Interviewer: The target is a FaeA/PapI family transcriptional regulator from Enterobacteriaceae, and its site spans helices and neighboring loops.

The target sequence is: MTSLFNMIDANRDNLSNSSGSILQGKMHTVLMVVCGAGEEGLTTREIAELSDMSVYAARNWLLKLEEEGHIYKSSRPRNTTWHVILR

The starting antibody Fv, with chains VH and VL, is: VH: QVQLVQSGAEVRKPGASVKVSCKASGDNFANYFISWVRQAPGQGLEWMGSIFALYDFTAYAQKFQGRVTITADESTSTAYMELSSLRSEDTAIYYCARSRAIYGGLESWGKGTLVTVSS VL: DIQMTQSPSTLSASIGDRVTITCRASEGIRNYLAWYQQKPGKAPKLLIYKASTLQSGAPSRFSGSGSGTDFTLTISSLQPDDFATYYCQQNYLFPLTFGGGTKLEIK

Modelled complex:
């Protein structure tokens, strides 16, 4: 339905060849959306919409990605945004 | 200040393949999207695909799925686009472009590489 | 895929005119829309991103507005340097589709 699903299919070989397939389908989708956000980041609601999932599900994936050191959230008071950790 | 230097013009016969390079100057190449956009003579712009090298993330337009491969070499700060099974309608200028965020637009562009496919 | 429809396809205007170019998305794209200027023989140049944010270095006579499905690019006072083709592009969902372009002819 969404073009994000087509992105997931295009990247399947990368997942299978990574060291132990740490990222699963939905988790990989959420990470790809955050990578596209750049310096401005995206809110949890925006990520949920772009990933075609509920805000609750997106939040759970974002917390796991943060725990694994792939993303961080901004401490800005008005809106919490998610950002990829860059090299 | 970022410069994208593309490889030179190419001429190919139908059925062949072509590989165009795009060398980026500047900071950590892995932290940016590199997108490939083509433009046939007298026509509009057409997005082909993008790569984000940090996670080896690629996305392709459905029209090109199976014929296009986009890769990146971090050690040389170079992205590549390879198009196979060329047809005369693949004659176009192929641009690479860079963005910090896919949602923020394509802020730096190469000068383009003309690929001519003659039957 | 999200289709982007630009209008008009060709526009003639005089120096000093206020010019408006429109872009319509086939489904909602929020404000994830960019505008590019392309002159003959040159690569496109980013003018506006996120619908209304002027790119650094772009002339202030350019502005963008809209959200959802309907967007406009406005040139407040047309200059000779503005002869070009203008493209919109949605950056909301892959594939990142362009509009068909609007060729702006001066005079």

How do they meet?

Designer: Numbering each chain sequentially, VH covers the largely nonpolar surface around target Met32, Cys35 and Gly36, while VL forms salt bridges to target Glu40 and Glu49. All structures and binding effects here are computed, not measured.

Interviewer: What does VH F33W do in CDR-H1?

Designer: Predicted affinity rises, and this mutant becomes the parent sequence. Tryptophan keeps phenylalanine's contacts with target Cys35 and Gly36, adds Met32, and hydrogen-bonds to the Cys35 backbone. Its larger ring and NH donor probably help, though the pose also shifts, bringing VH Asn31 to the target's Arg87 backbone and VH Phe57 to its Leu15.

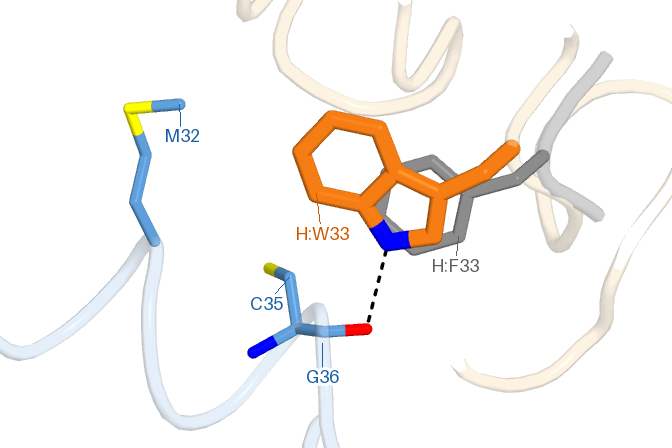
VH F33W, with the old side chain gray, the new one orange, and target Met32, Cys35 and Gly36 blue. In every panel, a dashed line is a polar contact in that particular model; the text follows the consensus of the predictions, so the two can differ.

Interviewer: And VL Y92R, in CDR-L3?

Designer: Computed binding is about level, so tyrosine stays. Packing against target Leu50 gives way to a hydrogen bond with the Glu49 backbone, perhaps an even trade. VH Phe57 also leaves target Leu15.

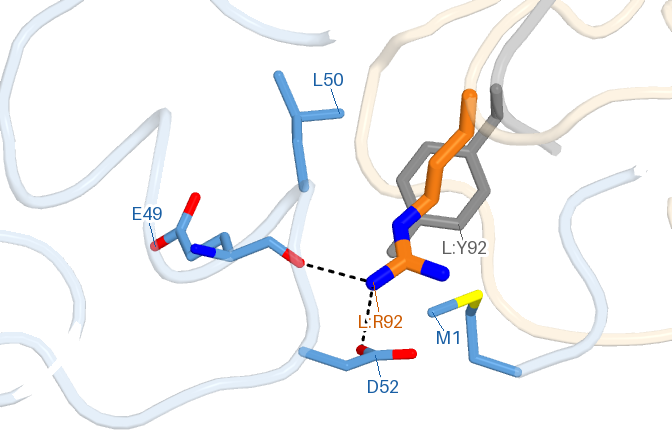
VL Y92R with target Glu49, Leu50 and Asp52.

Interviewer: What about VH F57N, in CDR-H2?

Designer: That is expected to hurt. Phenylalanine lies against target Leu15, His28, Leu31, Met32 and Cys35. Asparagine hydrogen-bonds to His28 but packs only against Met32, apparently poor compensation for a ring covering this mostly hydrophobic patch.

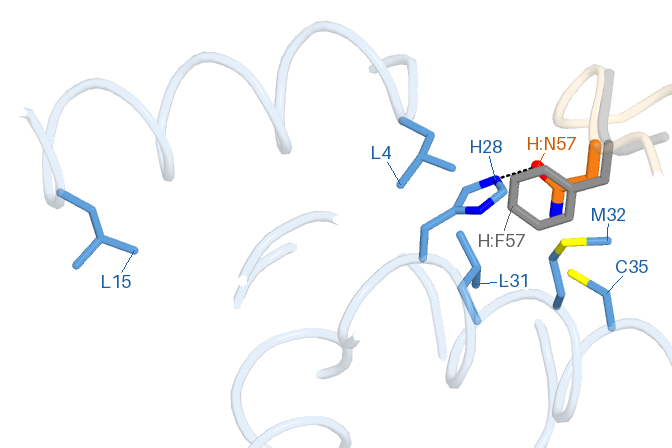
VH F57N with target His28, Leu31, Met32 and Cys35.

Interviewer: How does VL P95L fare in CDR-L3?

Designer: The prediction hardly moves. Either residue touches target Met7. Elsewhere, VL Phe94 gains target Val33, while VH Asn31 loses its hydrogen bond to target Arg87.

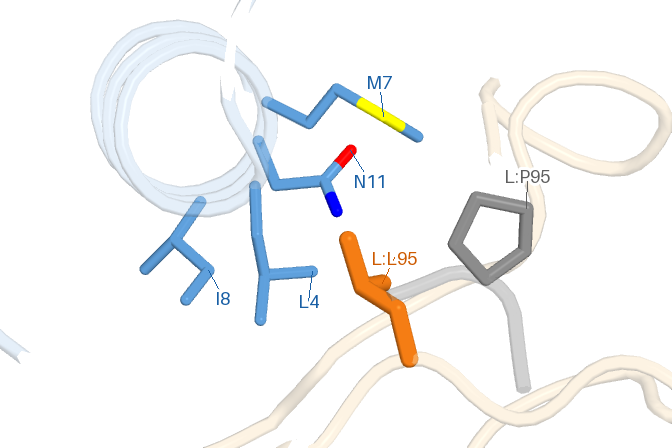
VL P95L with target Leu4, Met7 and Ile8, the old binder overlaid on the new pose.

Interviewer: And VH T58I, in CDR-H2?

Designer: It is roughly tied by the score. Both residues merely graze the target around Ile8 and Asp9, so the extra hydrophobic surface probably has little to cover.

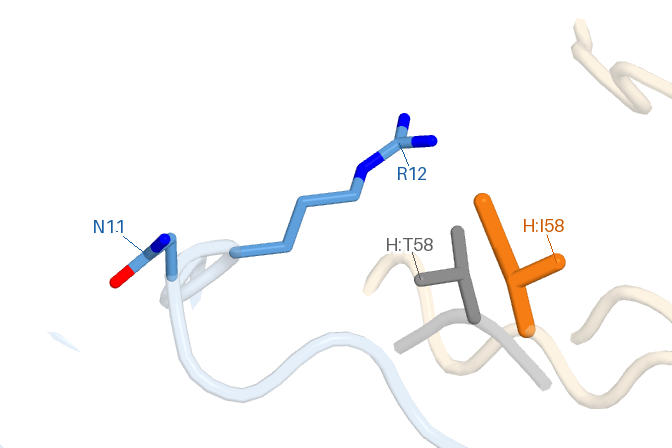
VH T58I with target Asn11 and Arg12.

Interviewer: What happens with VL F94H, in CDR-L3?

Designer: Predicted affinity holds steady. Phenylalanine meets target Leu4, whereas histidine meets Met7, and VH Tyr103 loses a backbone hydrogen bond to target Gly36. The parent sequence still carries only VH F33W.

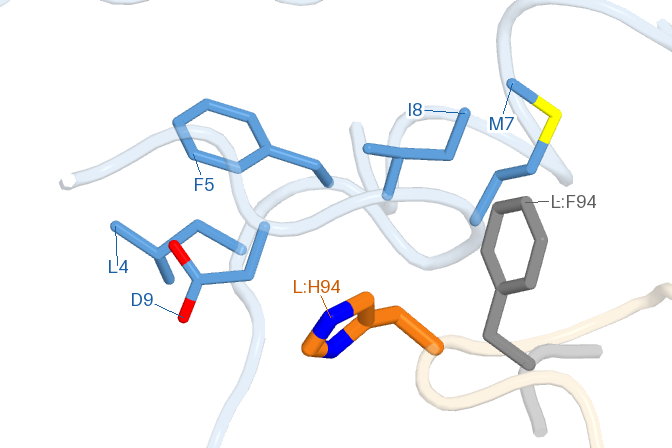
VL F94H with target Leu4 and Met7.

Interviewer: And VH A59L, in CDR-H2?

Designer: It brings a predicted gain and is kept. Alanine has no consistent contact, while leucine reaches target Leu4, Met7, Ile8 and Met32, plausibly burying more nonpolar surface. Other contacts rearrange: VH Arg100 settles against target Glu39, while VH Phe57, Ala101 and Tyr103 release target Leu15, Ala37 and Leu42, respectively.

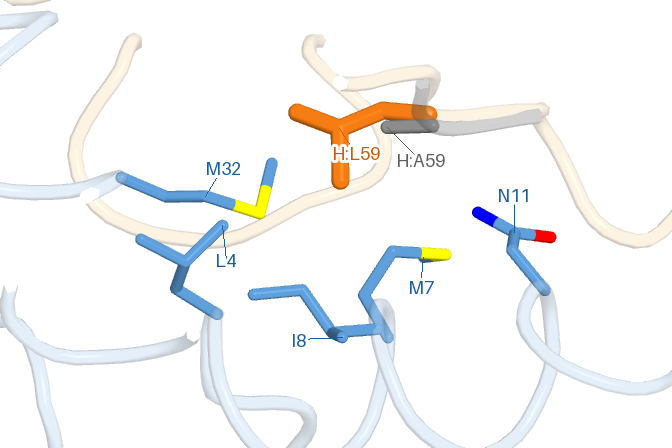
VH A59L with target Leu4, Met7, Ile8 and Met32.

Interviewer: What does VH R100E do in CDR-H3?

Designer: Computed binding goes up, and the change joins the parent sequence. Both residues rest against target Gly38 and Glu39, but glutamate exchanges a salt bridge with Glu39 for a hydrogen bond to its backbone. That puts like charges close together, normally a penalty, so local contacts do not fully explain the result. VH Leu54 and Tyr103 regain target Leu86 and Leu42, respectively, which may contribute.

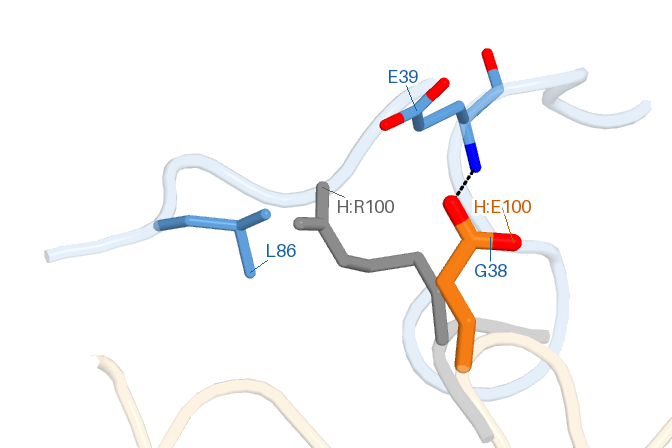
VH R100E with target Gly38, Glu39 and Leu86.

Interviewer: How does VL Y92R do on this parent sequence?

Designer: Again, the prediction is essentially unchanged. Arginine only brushes target Glu49 and Leu50, suggesting that this tyrosine's packing against Leu50 is dispensable.

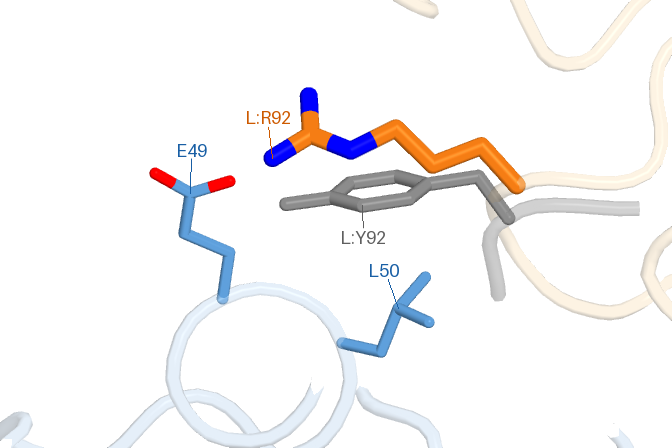
VL Y92R with target Glu49 and Leu50.

Interviewer: And VL Y32W, in CDR-L1?

Designer: This mutant is inferior by the score. Tryptophan retains tyrosine's contact with target Leu50 and adds Glu46, so the contacts alone do not explain it. The bulkier ring may fit less comfortably.

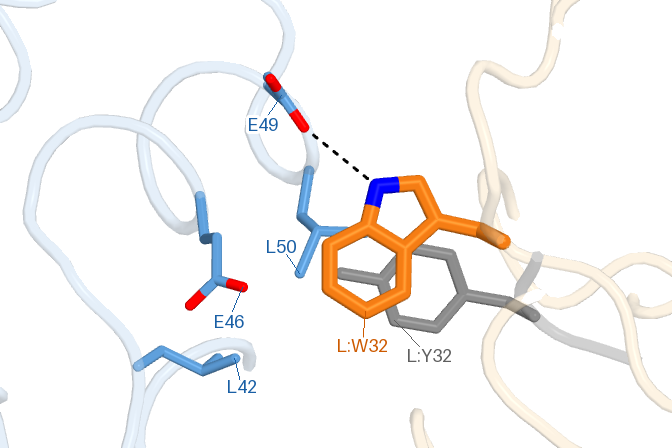
VL Y32W with target Glu46 and Leu50.

Interviewer: What about VH Y103I, in CDR-H3?

Designer: Predicted affinity falls. The backbone hydrogen bond to target Gly36 survives, but isoleucine touches Ala37 in place of tyrosine's spread across Val33, Gly36, Leu42 and Leu50. The shorter, branched side chain seems unable to span that surface. A new contact between VL Leu93 and target Ser3 does not offset the loss.

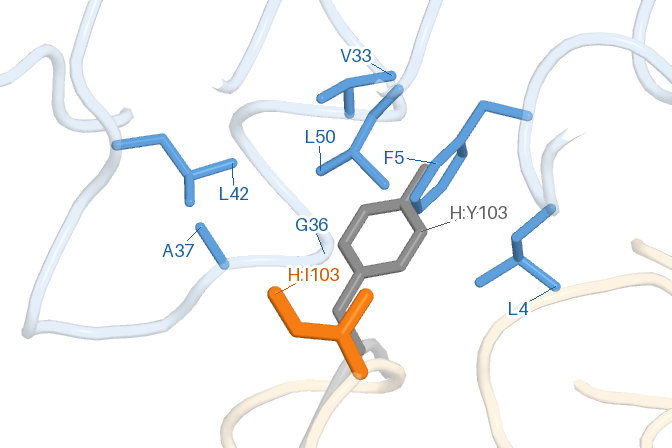
VH Y103I with target Val33, Gly36, Ala37, Leu42 and Leu50.

Interviewer: And VL Y32F?

Designer: Computed binding stays about the same, although the contact with target Leu50 becomes marginal. Tyrosine's hydroxyl appears unnecessary, and the contrast with tryptophan suggests ring size matters more.

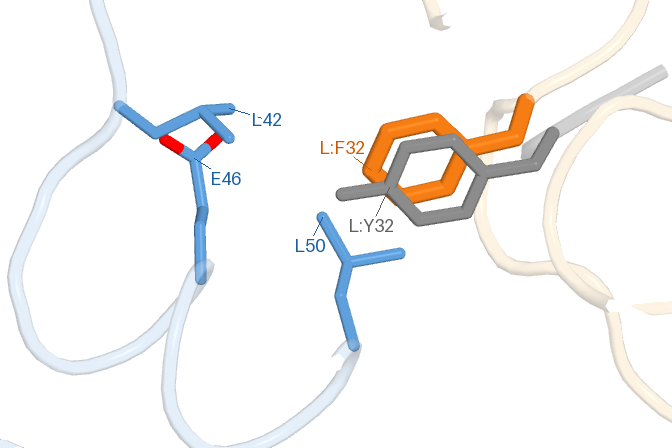
VL Y32F with target Leu42, Glu46 and Leu50.

Interviewer: What happens with VH L59A?

Designer: The reversion gives a predicted loss, so leucine stays. In this parent sequence leucine's steady partner is just target Met32, and alanine only skims Met7, Ile8 and Met32. Reaching Met32 may therefore be much of leucine's value.

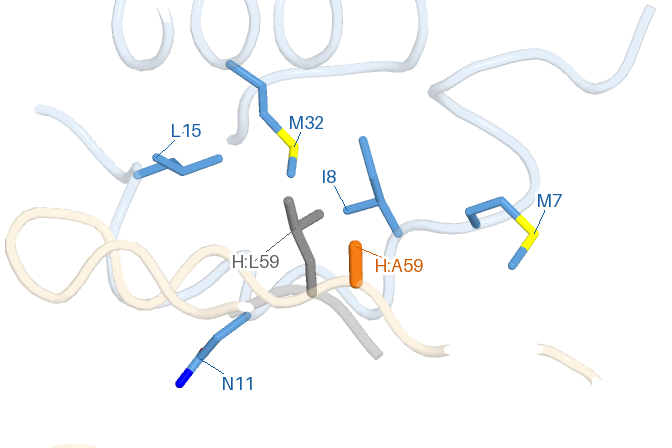
VH L59A with target Met7, Ile8 and Met32.

Interviewer: How does VH N31F fare in CDR-H1?

Designer: Computed binding goes down. Asparagine touches target Leu86 and hydrogen-bonds to the Arg87 backbone. Phenylalanine lies against both, but its ring cannot make that bond, and VH Leu54 loses target Leu86. Either loss could be responsible.

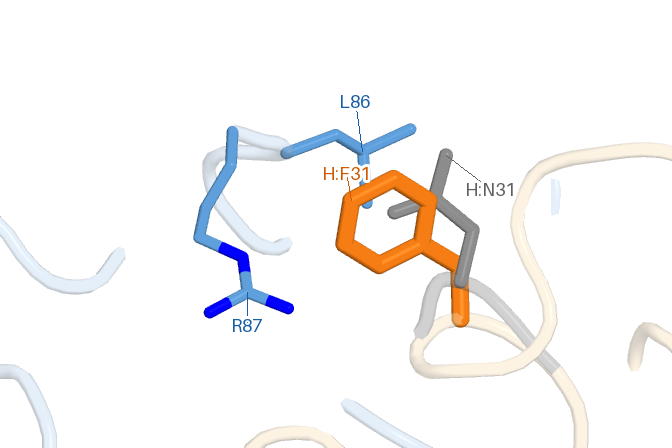
VH N31F with target Leu86 and Arg87.

Interviewer: And VH D56V, in CDR-H2?

Designer: It is expected to make little difference and is not kept. Neither residue engages the target consistently, though VL Leu93 picks up target Met1.

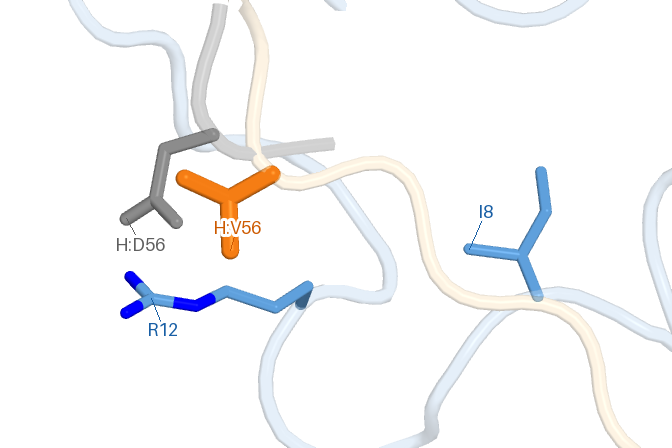
VH D56V with target Ile8 and Arg12.

Interviewer: Which design comes out best overall?

Designer: VH F33W/A59L/R100E with VL unchanged, which shows a large predicted gain over the start and a confidently modeled interface.

Its sequence is: VH: QVQLVQSGAEVRKPGASVKVSCKASGDNFANYWISWVRQAPGQGLEWMGSIFALYDFTLYAQKFQGRVTITADESTSTAYMELSSLRSEDTAIYYCARSEAIYGGLESWGKGTLVTVSS VL: DIQMTQSPSTLSASIGDRVTITCRASEGIRNYLAWYQQKPGKAPKLLIYKASTLQSGAPSRFSGSGSGTDFTLTISSLQPDDFATYYCQQNYLFPLTFGGGTKLEIK

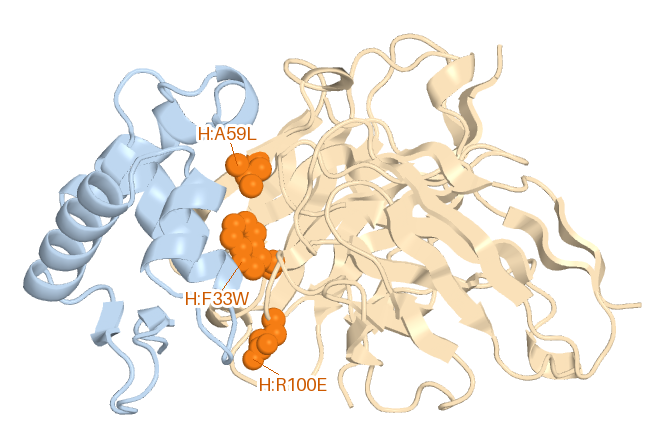
The final complex, with the target pale blue, the binder pale orange, and the VH F33W/A59L/R100E side chains as orange spheres.

Interviewer: What does this target want from a binder?

Designer: The predictions favor broad hydrophobic coverage around target Met32, Cys35 and Gly36. On VH, that means Trp33 for its ring and hydrogen bond, aromatic Phe57, Leu59 for reach, and Tyr103 extending to target Leu42 and Leu50. At the target's loops, they favor side chains that hydrogen-bond to backbone: VH Asn31 to target Arg87, and VH Glu100 to target Glu39. Salt bridges from VH Glu74, VL Arg30 and VL Lys50 persist, though no mutant tests them.

VH positions 56 and 58 and VL positions 92, 94 and 95 tolerate the changes tried. The predictions argue against replacing the rings of VH Phe57 or Tyr103 with smaller side chains, shortening VH Leu59, putting phenylalanine in place of VH Asn31, or enlarging VL Tyr32 to tryptophan.